Client: The target is the bacterial Activator of Hsp90 ATPase homologue 1/2-like C-terminal domain-containing protein.

Target sequence: MPEPNVVHNTFTVERLLPQTPERVFAAFADPAKKRKWFAEGHSHEVLQFEGDFRVGGTELTRYRMSDKTPFPGVELATEGTYLDIVPNQRIVQASFMSIGGRTISTSMATIEFVRNDIGTELVLTHQAAFFEGSDGPKMREDGWRKLFDKLASTM

Starting binder: MLSFKEVLDLFKKLKEEGKLDLKVIAKILKENGYEDLLEVLEASKNKKDIREFFKNLFKKAKEEGIADVTVFSLLASIYSDFTGDFSPQGFSDD

A model of the two together, with the target as the first chain:
Amino acid sequence: MPEPNVVHNTFTVERLLPQTPERVFAAFADPAKKRKWFAEGHSHEVLQFEGDFRVGGTELTRYRMSDKTPFPGVELATEGTYLDIVPNQRIVQASFMSIGGRTISTSMATIEFVRNDIGTELVLTHQAAFFEGSDGPKMREDGWRKLFDKLASTM
Amino acid sequence: MLSFKEVLDLFKKLKEEGKLDLKVIAKILKENGYEDLLEVLEASKNKKDIREFFKNLFKKAKEEGIADVTVFSLLASIYSDFTGDFSPQGFSDD
Repeated sequence: MPEPNVVHNTFTVERLLPQTPERVFAAFADPAKKRKWFAEGHSHEVLQFEGDFRVGGTELTRYRMSDKTPFPGVELATEGTYLDIVPNQRIVQASFMSIGGRTISTSMATIEFVRNDIGTELVLTHQAAFFEGSDGPKMREDGWRKLFDKLASTM
Repeated sequence: MLSFKEVLDLFKKLKEEGKLDLKVIAKILKENGYEDLLEVLEASKNKKDIREFFKNLFKKAKEEGIADVTVFSLLASIYSDFTGDFSPQGFSDD
């Protein structure tokens, strides 16, 4: 069995929103709000979502895929730590993701809330190492773009 | 005469070579005696029905005791290539 190589990647997702940076930032800062756009969905059951929004605080997400997907019963989890928080301007979070208890990636997300004349330009810069069994950079980026679509729809 | 594990290994190799499509999958299943899976695939004539085929592939892997994170990610990646619809977040919700 060949040794898998680590895939290193950085991608950026940008989303223009009509709300103010304060409103957009609150959707990340309040765990009850973040749960709705980040964790909830039709294809899985949320088993755990907990967030401690402070530098050094932990965010935990754990969910199980439903029979609405080809992969019922598969459990996915993320655990992240907030490394930097500048109110209404920037969040930095380091995370790892696992499937069935096996770590498939580690990442650092830098999220910026840039004020402009229309509202807010939300910018995610995602830097990651992807291991054997991982979704890979392309699927990860597509997932974040869909999450930002969902965020926009809940605002 | 390939085992199911060997069938999945072949899917992985062909996907890496850019040669995996539904016709190739059907041929491999037929040549190796996986008639029940072939029937599910043949019943799946559009993108909506292909979900059931992949569900049966994963179920078969579980029955054979080979369903691990690598098999999951392989099947999810192939499914995403064919449908464009599946991307949880991690594999996010769609």

Consultant: All structures and outcomes here are computed, from predicted complexes assessed at their interface, rather than measured.

Client: What does K55I in the binder's fourth helix do?

Consultant: This design is far inferior by the score. Lys55 hydrogen-bonds to the backbone of target Asp67 and rests against target Pro70 and Pro72. Isoleucine's side chain cannot make that bond, which may be why no reliable binding arrangement emerges. The starting binder remains the parent sequence.

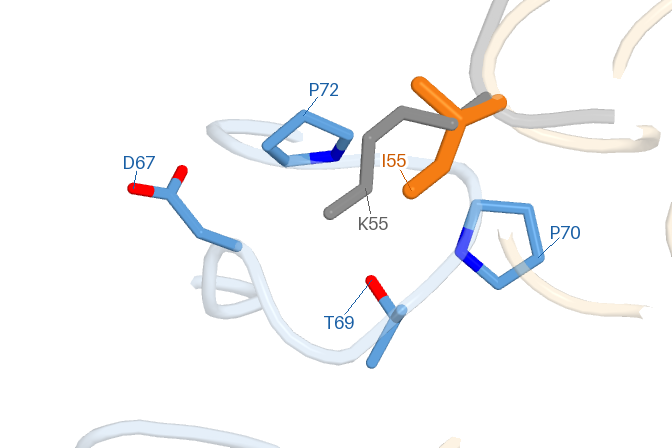
K55I, with the old side chain gray, the new one orange, and target Asp67, Pro70 and Pro72 blue. Throughout, dashed lines are the polar contacts of just the one model drawn; only those that persist from model to model count as bonds in the text.

Client: And S80H, in the fifth helix?

Consultant: It is expected to be a stronger binder. Serine only grazes target Met139, whereas histidine lies against both Met139 and Asp142 and hydrogen-bonds to the latter. The longer polar side chain seems to bridge a gap to this target helix. S80H joins the parent sequence.

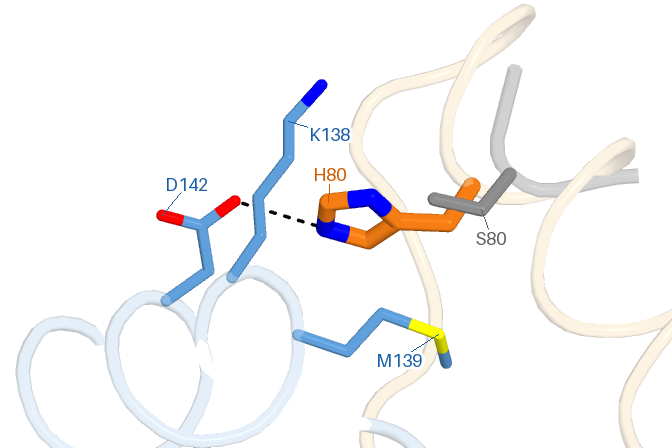
S80H beside target Lys138, Met139 and Asp142.

Client: What about L75A, in the same binder helix?

Consultant: The design is much inferior by the score, so Leu75 stays. Alanine still touches target Phe71 but probably covers less of the ring than leucine does. Binder Val69 also loses contact with target Ile99.

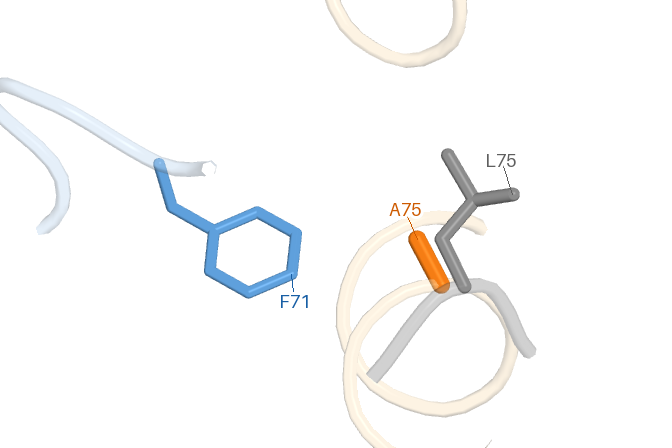
L75A beside target Phe71.

Client: How does S92E fare, in the binder's C-terminal loop?

Consultant: It is about level by the score and is not kept. Serine's backbone hydrogen bond to target Ser43 gives way to contact with target Gly41 and a bond to the backbone of target His42, apparently an even trade.

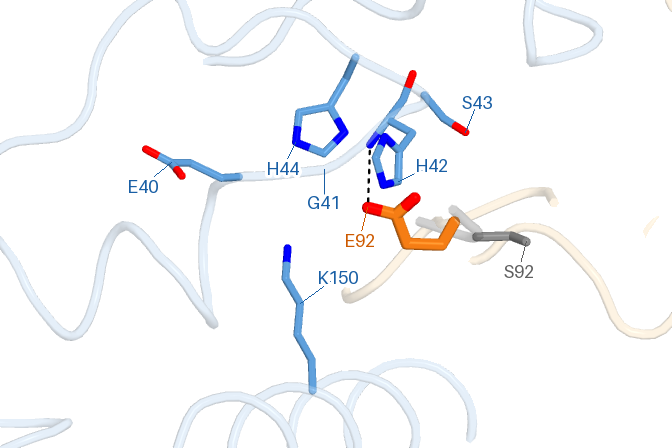
S92E near target Gly41, His42 and Ser43.

Client: And Q89L, earlier in that loop?

Consultant: Predicted binding is essentially unchanged, so Gln89 stays. Both side chains lie against target Arg140, Gly143, Trp144 and Leu147. Leucine also reaches target Met97, without evident benefit.

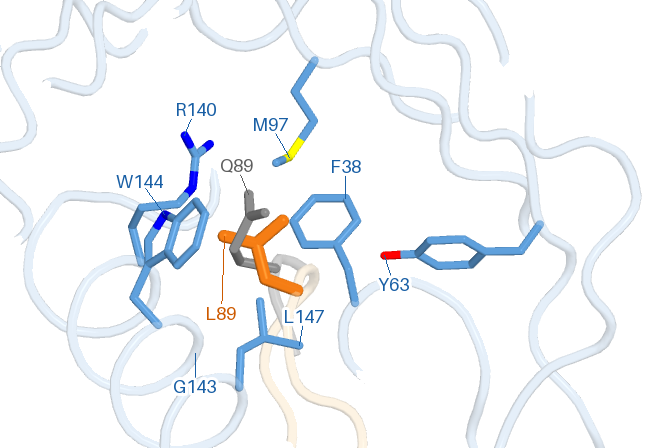
Q89L among target Met97, Arg140, Trp144 and Leu147.

Client: What happens with A76P, H80F and P88V together?

Consultant: A far weaker binder is expected, with no dependable placement on the target. In the parent sequence, which stands, Ala76 touches target Phe71, His80 bonds to target Asp142, and Pro88 meets target Leu76, Met97 and Asp135. Proline could distort the fifth helix and phenylalanine cannot keep histidine's bond, but the effects cannot be separated.

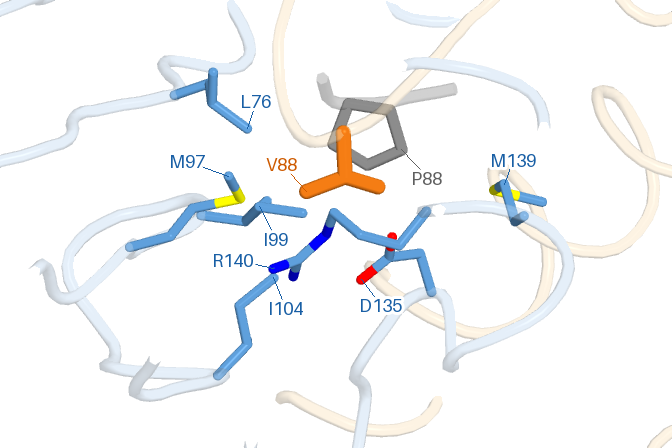
P88V near target Leu76, Met97 and Asp135.

Client: What does D93K do, near the binder's end?

Consultant: It makes little difference by the score and is not adopted. Aspartate's hydrogen bond to the backbone of target His42 is replaced by contact with target Lys146, while binder Phe91 gains target Leu76. The tail seems able to accommodate either charge.

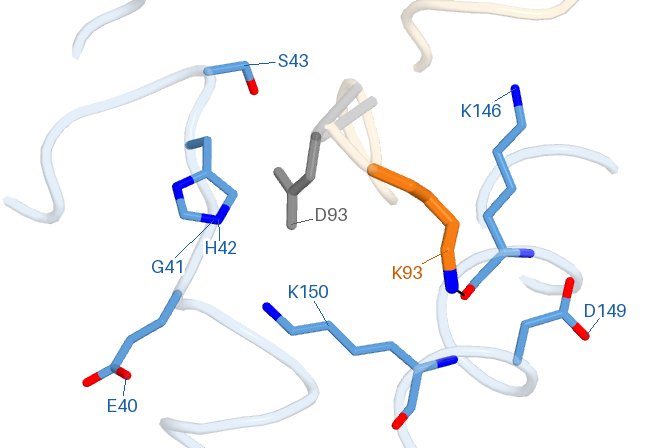
D93K near target His42 and Lys146.

Client: How about E16M, K55N and L75D?

Consultant: This design is far inferior by the score and is dropped; no trustworthy complex is predicted. Replacing Glu16 in the first helix removes a like charge near target Glu3. However, asparagine may be too short to reach target Asp67 as Lys55 does, and Asp75 puts a charge where leucine covers target Phe71. No single substitution can be blamed.

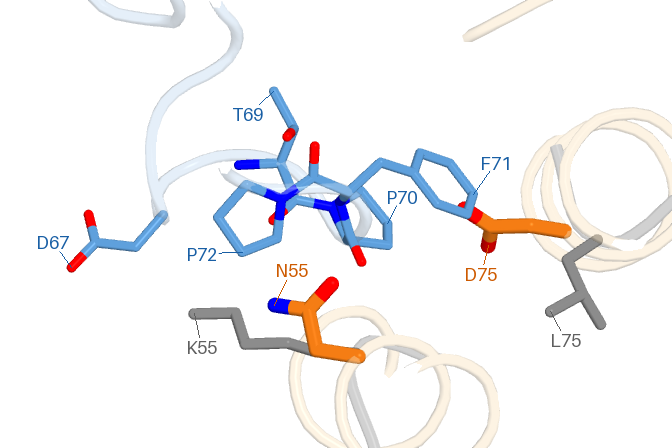
K55N and L75D laid onto the earlier design's pose, with target Asp67, Pro70 and Phe71.

Client: And T70V, P88F and Q89L?

Consultant: The result is expected to be a much stronger binder, and all three enter the parent sequence. Phe88 retains proline's contacts with target Leu76, Met97 and Asp135, adds Ile104, Ser134 and Met139, and bonds through its backbone to target Tyr63. In the fifth helix, Val70 touches target Glu132 where threonine hydrogen-bonds to it. Leu89 keeps glutamine's neighbors, while binder Phe72 and Phe91 lose target Met65. An aromatic ring filling a largely hydrophobic pocket is a plausible explanation, especially as Q89L alone is neutral, but P88F is not isolated.

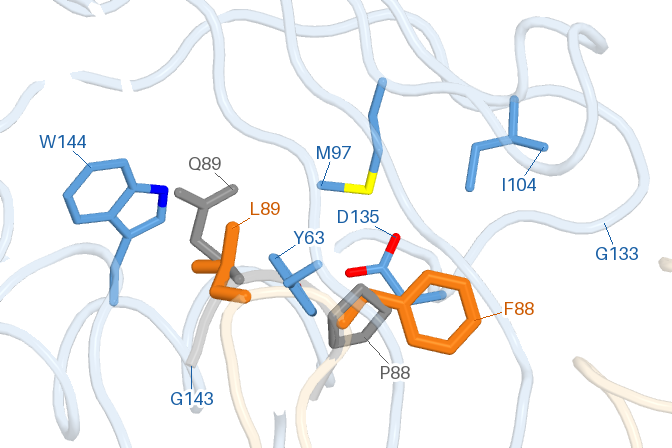
P88F and Q89L among target Tyr63, Met97, Ile104 and Trp144.

Client: What follows from F86M, F88V and L89I?

Consultant: By the score, the design is far inferior, and it is discarded. The binder shifts, and these loop residues change partners. Position 86 leaves target Met65, Thr69 and Phe71 for Met139, Asp142 and Lys146. Val88 sits by target Phe71, away from the pocket, and Ile89 leaves the patch around target Trp144 for Asp135 and Met139. Hydrophobic character alone seems insufficient without the size and shape to fit.

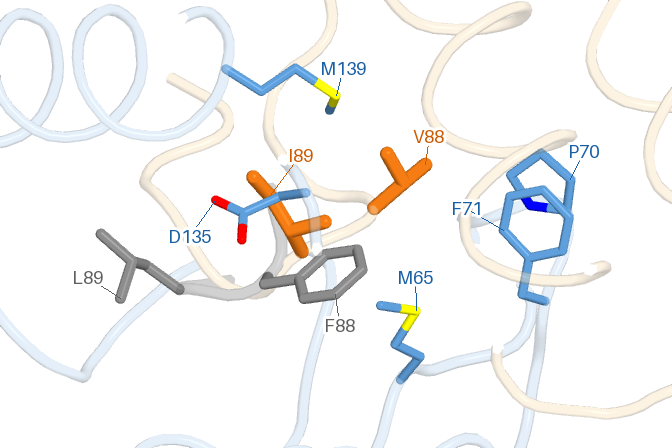
F88V and L89I, with the old binder laid onto the new pose, near target Phe71, Asp135 and Met139.

Client: What about S87T, in the same stretch?

Consultant: It is superior by the score and is carried forward. Serine merely brushes target Met65 and Gly143, while threonine settles against target Asp142 and Gly143. Binder Phe72 and Phe91 regain target Met65, and Phe91 adds target Tyr63, although Phe88 loses its backbone bond there. The extra methyl group may help seat the loop.

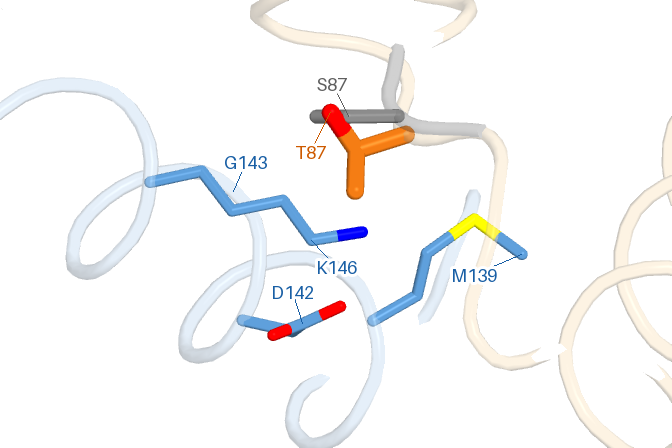
S87T beside target Asp142 and Gly143.

Client: How do D9E, S44A and S92E fare?

Consultant: They are expected to give a weaker binder and are not kept. Binder positions 9, in the first helix, and 44, in a loop, make no lasting target contact before or after. Glu92 gives up serine's hydrogen bonds to target Ser43 and Lys68, and binder Phe91 loses target His44, Tyr63 and Met65. A loosened tail may be responsible, though the other substitutions could contribute.

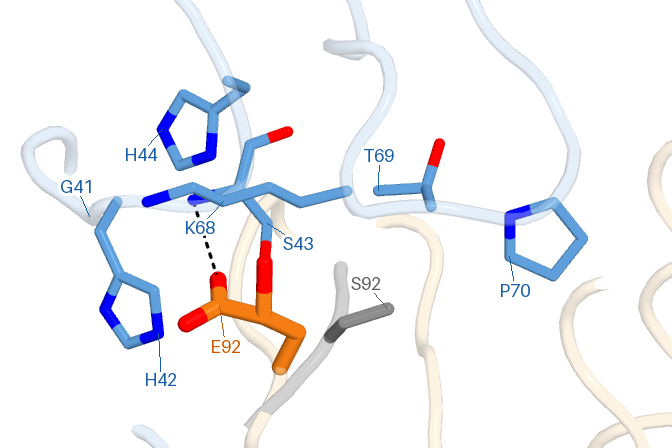
S92E near target Ser43, His44 and Lys68.

Client: And F58M, in the fourth helix?

Consultant: That design is inferior by the score, so Phe58 stays. Its ring lies against target Phe71 and Val74, whereas methionine holds no consistent contact. Binder Phe54 and Tyr79 pick up target Phe71, apparently without making up the loss.

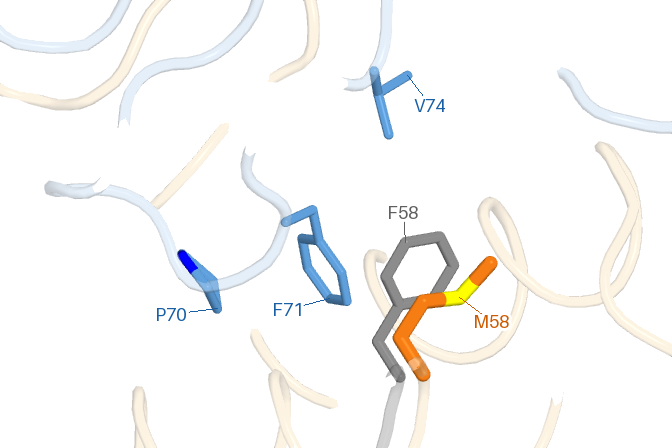
F58M beside target Phe71 and Val74.

Client: What does K55R do?

Consultant: A weaker binder is predicted, and lysine is retained. Arginine keeps the bond to target Asp67 and adds one to the backbone of Thr69, but loses Pro72. Binder Phe72 and Phe91 also shed contacts, suggesting that fit matters here beyond charge and hydrogen bonding.

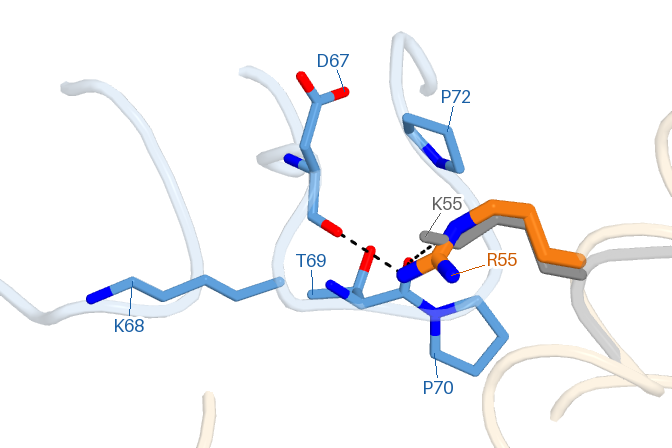
K55R near target Asp67, Thr69 and Pro72.

Client: What about E52K, Y79L and S92E?

Consultant: The design roughly ties by the score, leaving the parent sequence unchanged. Position 52, in the fourth helix, has no stable target contact either way. Leu79 keeps tyrosine's contact with target Pro70 and adds Phe71. Glu92 bonds to the backbones of target His42 and Ser43 and forms a salt bridge with target Lys150. These gains may be offset as binder Arg51 and position 92 lose their bonds to target Lys68.

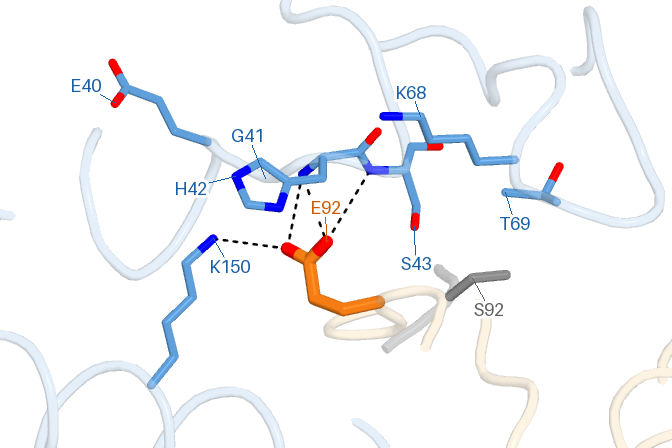
S92E near target His42, Ser43 and Lys150.

Client: And F58I, K62R and Y79F?

Consultant: This combination is inferior by the score and is set aside. Ile58 keeps target Phe71 but loses Val74. Arg62, also in the fourth helix, bonds to the backbone of target Pro72, which lysine only skims, and Phe79 adds target Phe71. Losing the ring at position 58 would fit the F58M result, though it is not isolated here.

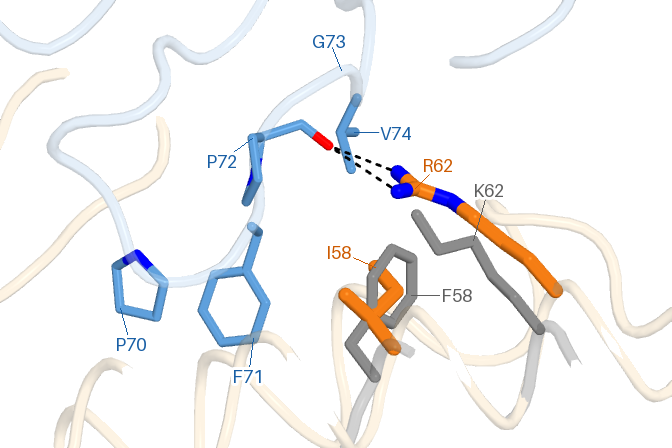
F58I and K62R beside target Phe71, Pro72 and Val74.

Client: How does D81V fare, in the fifth helix?

Consultant: It is expected to be a much weaker binder, so Asp81 stays. Aspartate forms a salt bridge with target Lys138, while valine finds no steady partner. The bridge from binder Asp93 to target Lys146 and hydrogen bonds to target Lys68 also vanish, so this charge pair may steady the wider interface.

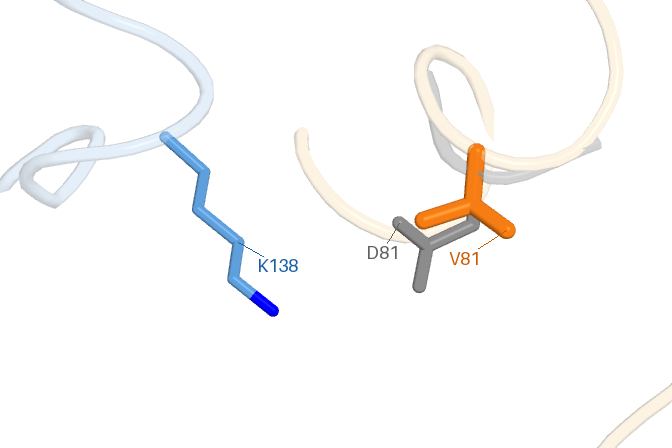
D81V beside target Lys138.

Client: Which design is best overall?

Consultant: The one carrying T70V, S80H, S87T, P88F and Q89L. It is far superior to the start by the score, and its interface is confidently predicted.

Final binder: MLSFKEVLDLFKKLKEEGKLDLKVIAKILKENGYEDLLEVLEASKNKKDIREFFKNLFKKAKEEGIADVVVFSLLASIYHDFTGDFTFLGFSDD

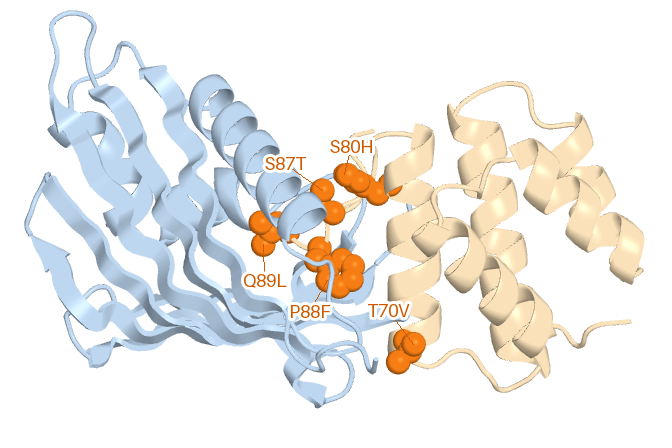
The final complex, with the target pale blue, the binder pale orange and side chains that differ from the start as orange spheres.

Client: What does this target want from a binder?

Consultant: The predictions favor hydrophobic cover around target Pro70, Phe71 and Val74, with an aromatic ring at binder position 58, leucine at 75, and lysine at 55 reaching the target backbone. Along the target helix they favor polar partners: binder His80 for target Asp142, and binder Asp81 for target Lys138.

In the binder's loop they favor threonine at 87 and, as a group, Phe86, Phe88 and Leu89, with Phe88 in the pocket by target Leu76, Met97 and Ile104. Binder Phe72 and Phe91 add aromatic contacts around target Met65, though neither is varied.

They disfavor shrinking Leu75, replacing Phe58 or Lys55 even with similar residues, losing the charge at 81, and removing the rings at 86 and 88 together. Charge changes at binder positions 92 and 93 offer no predicted gain.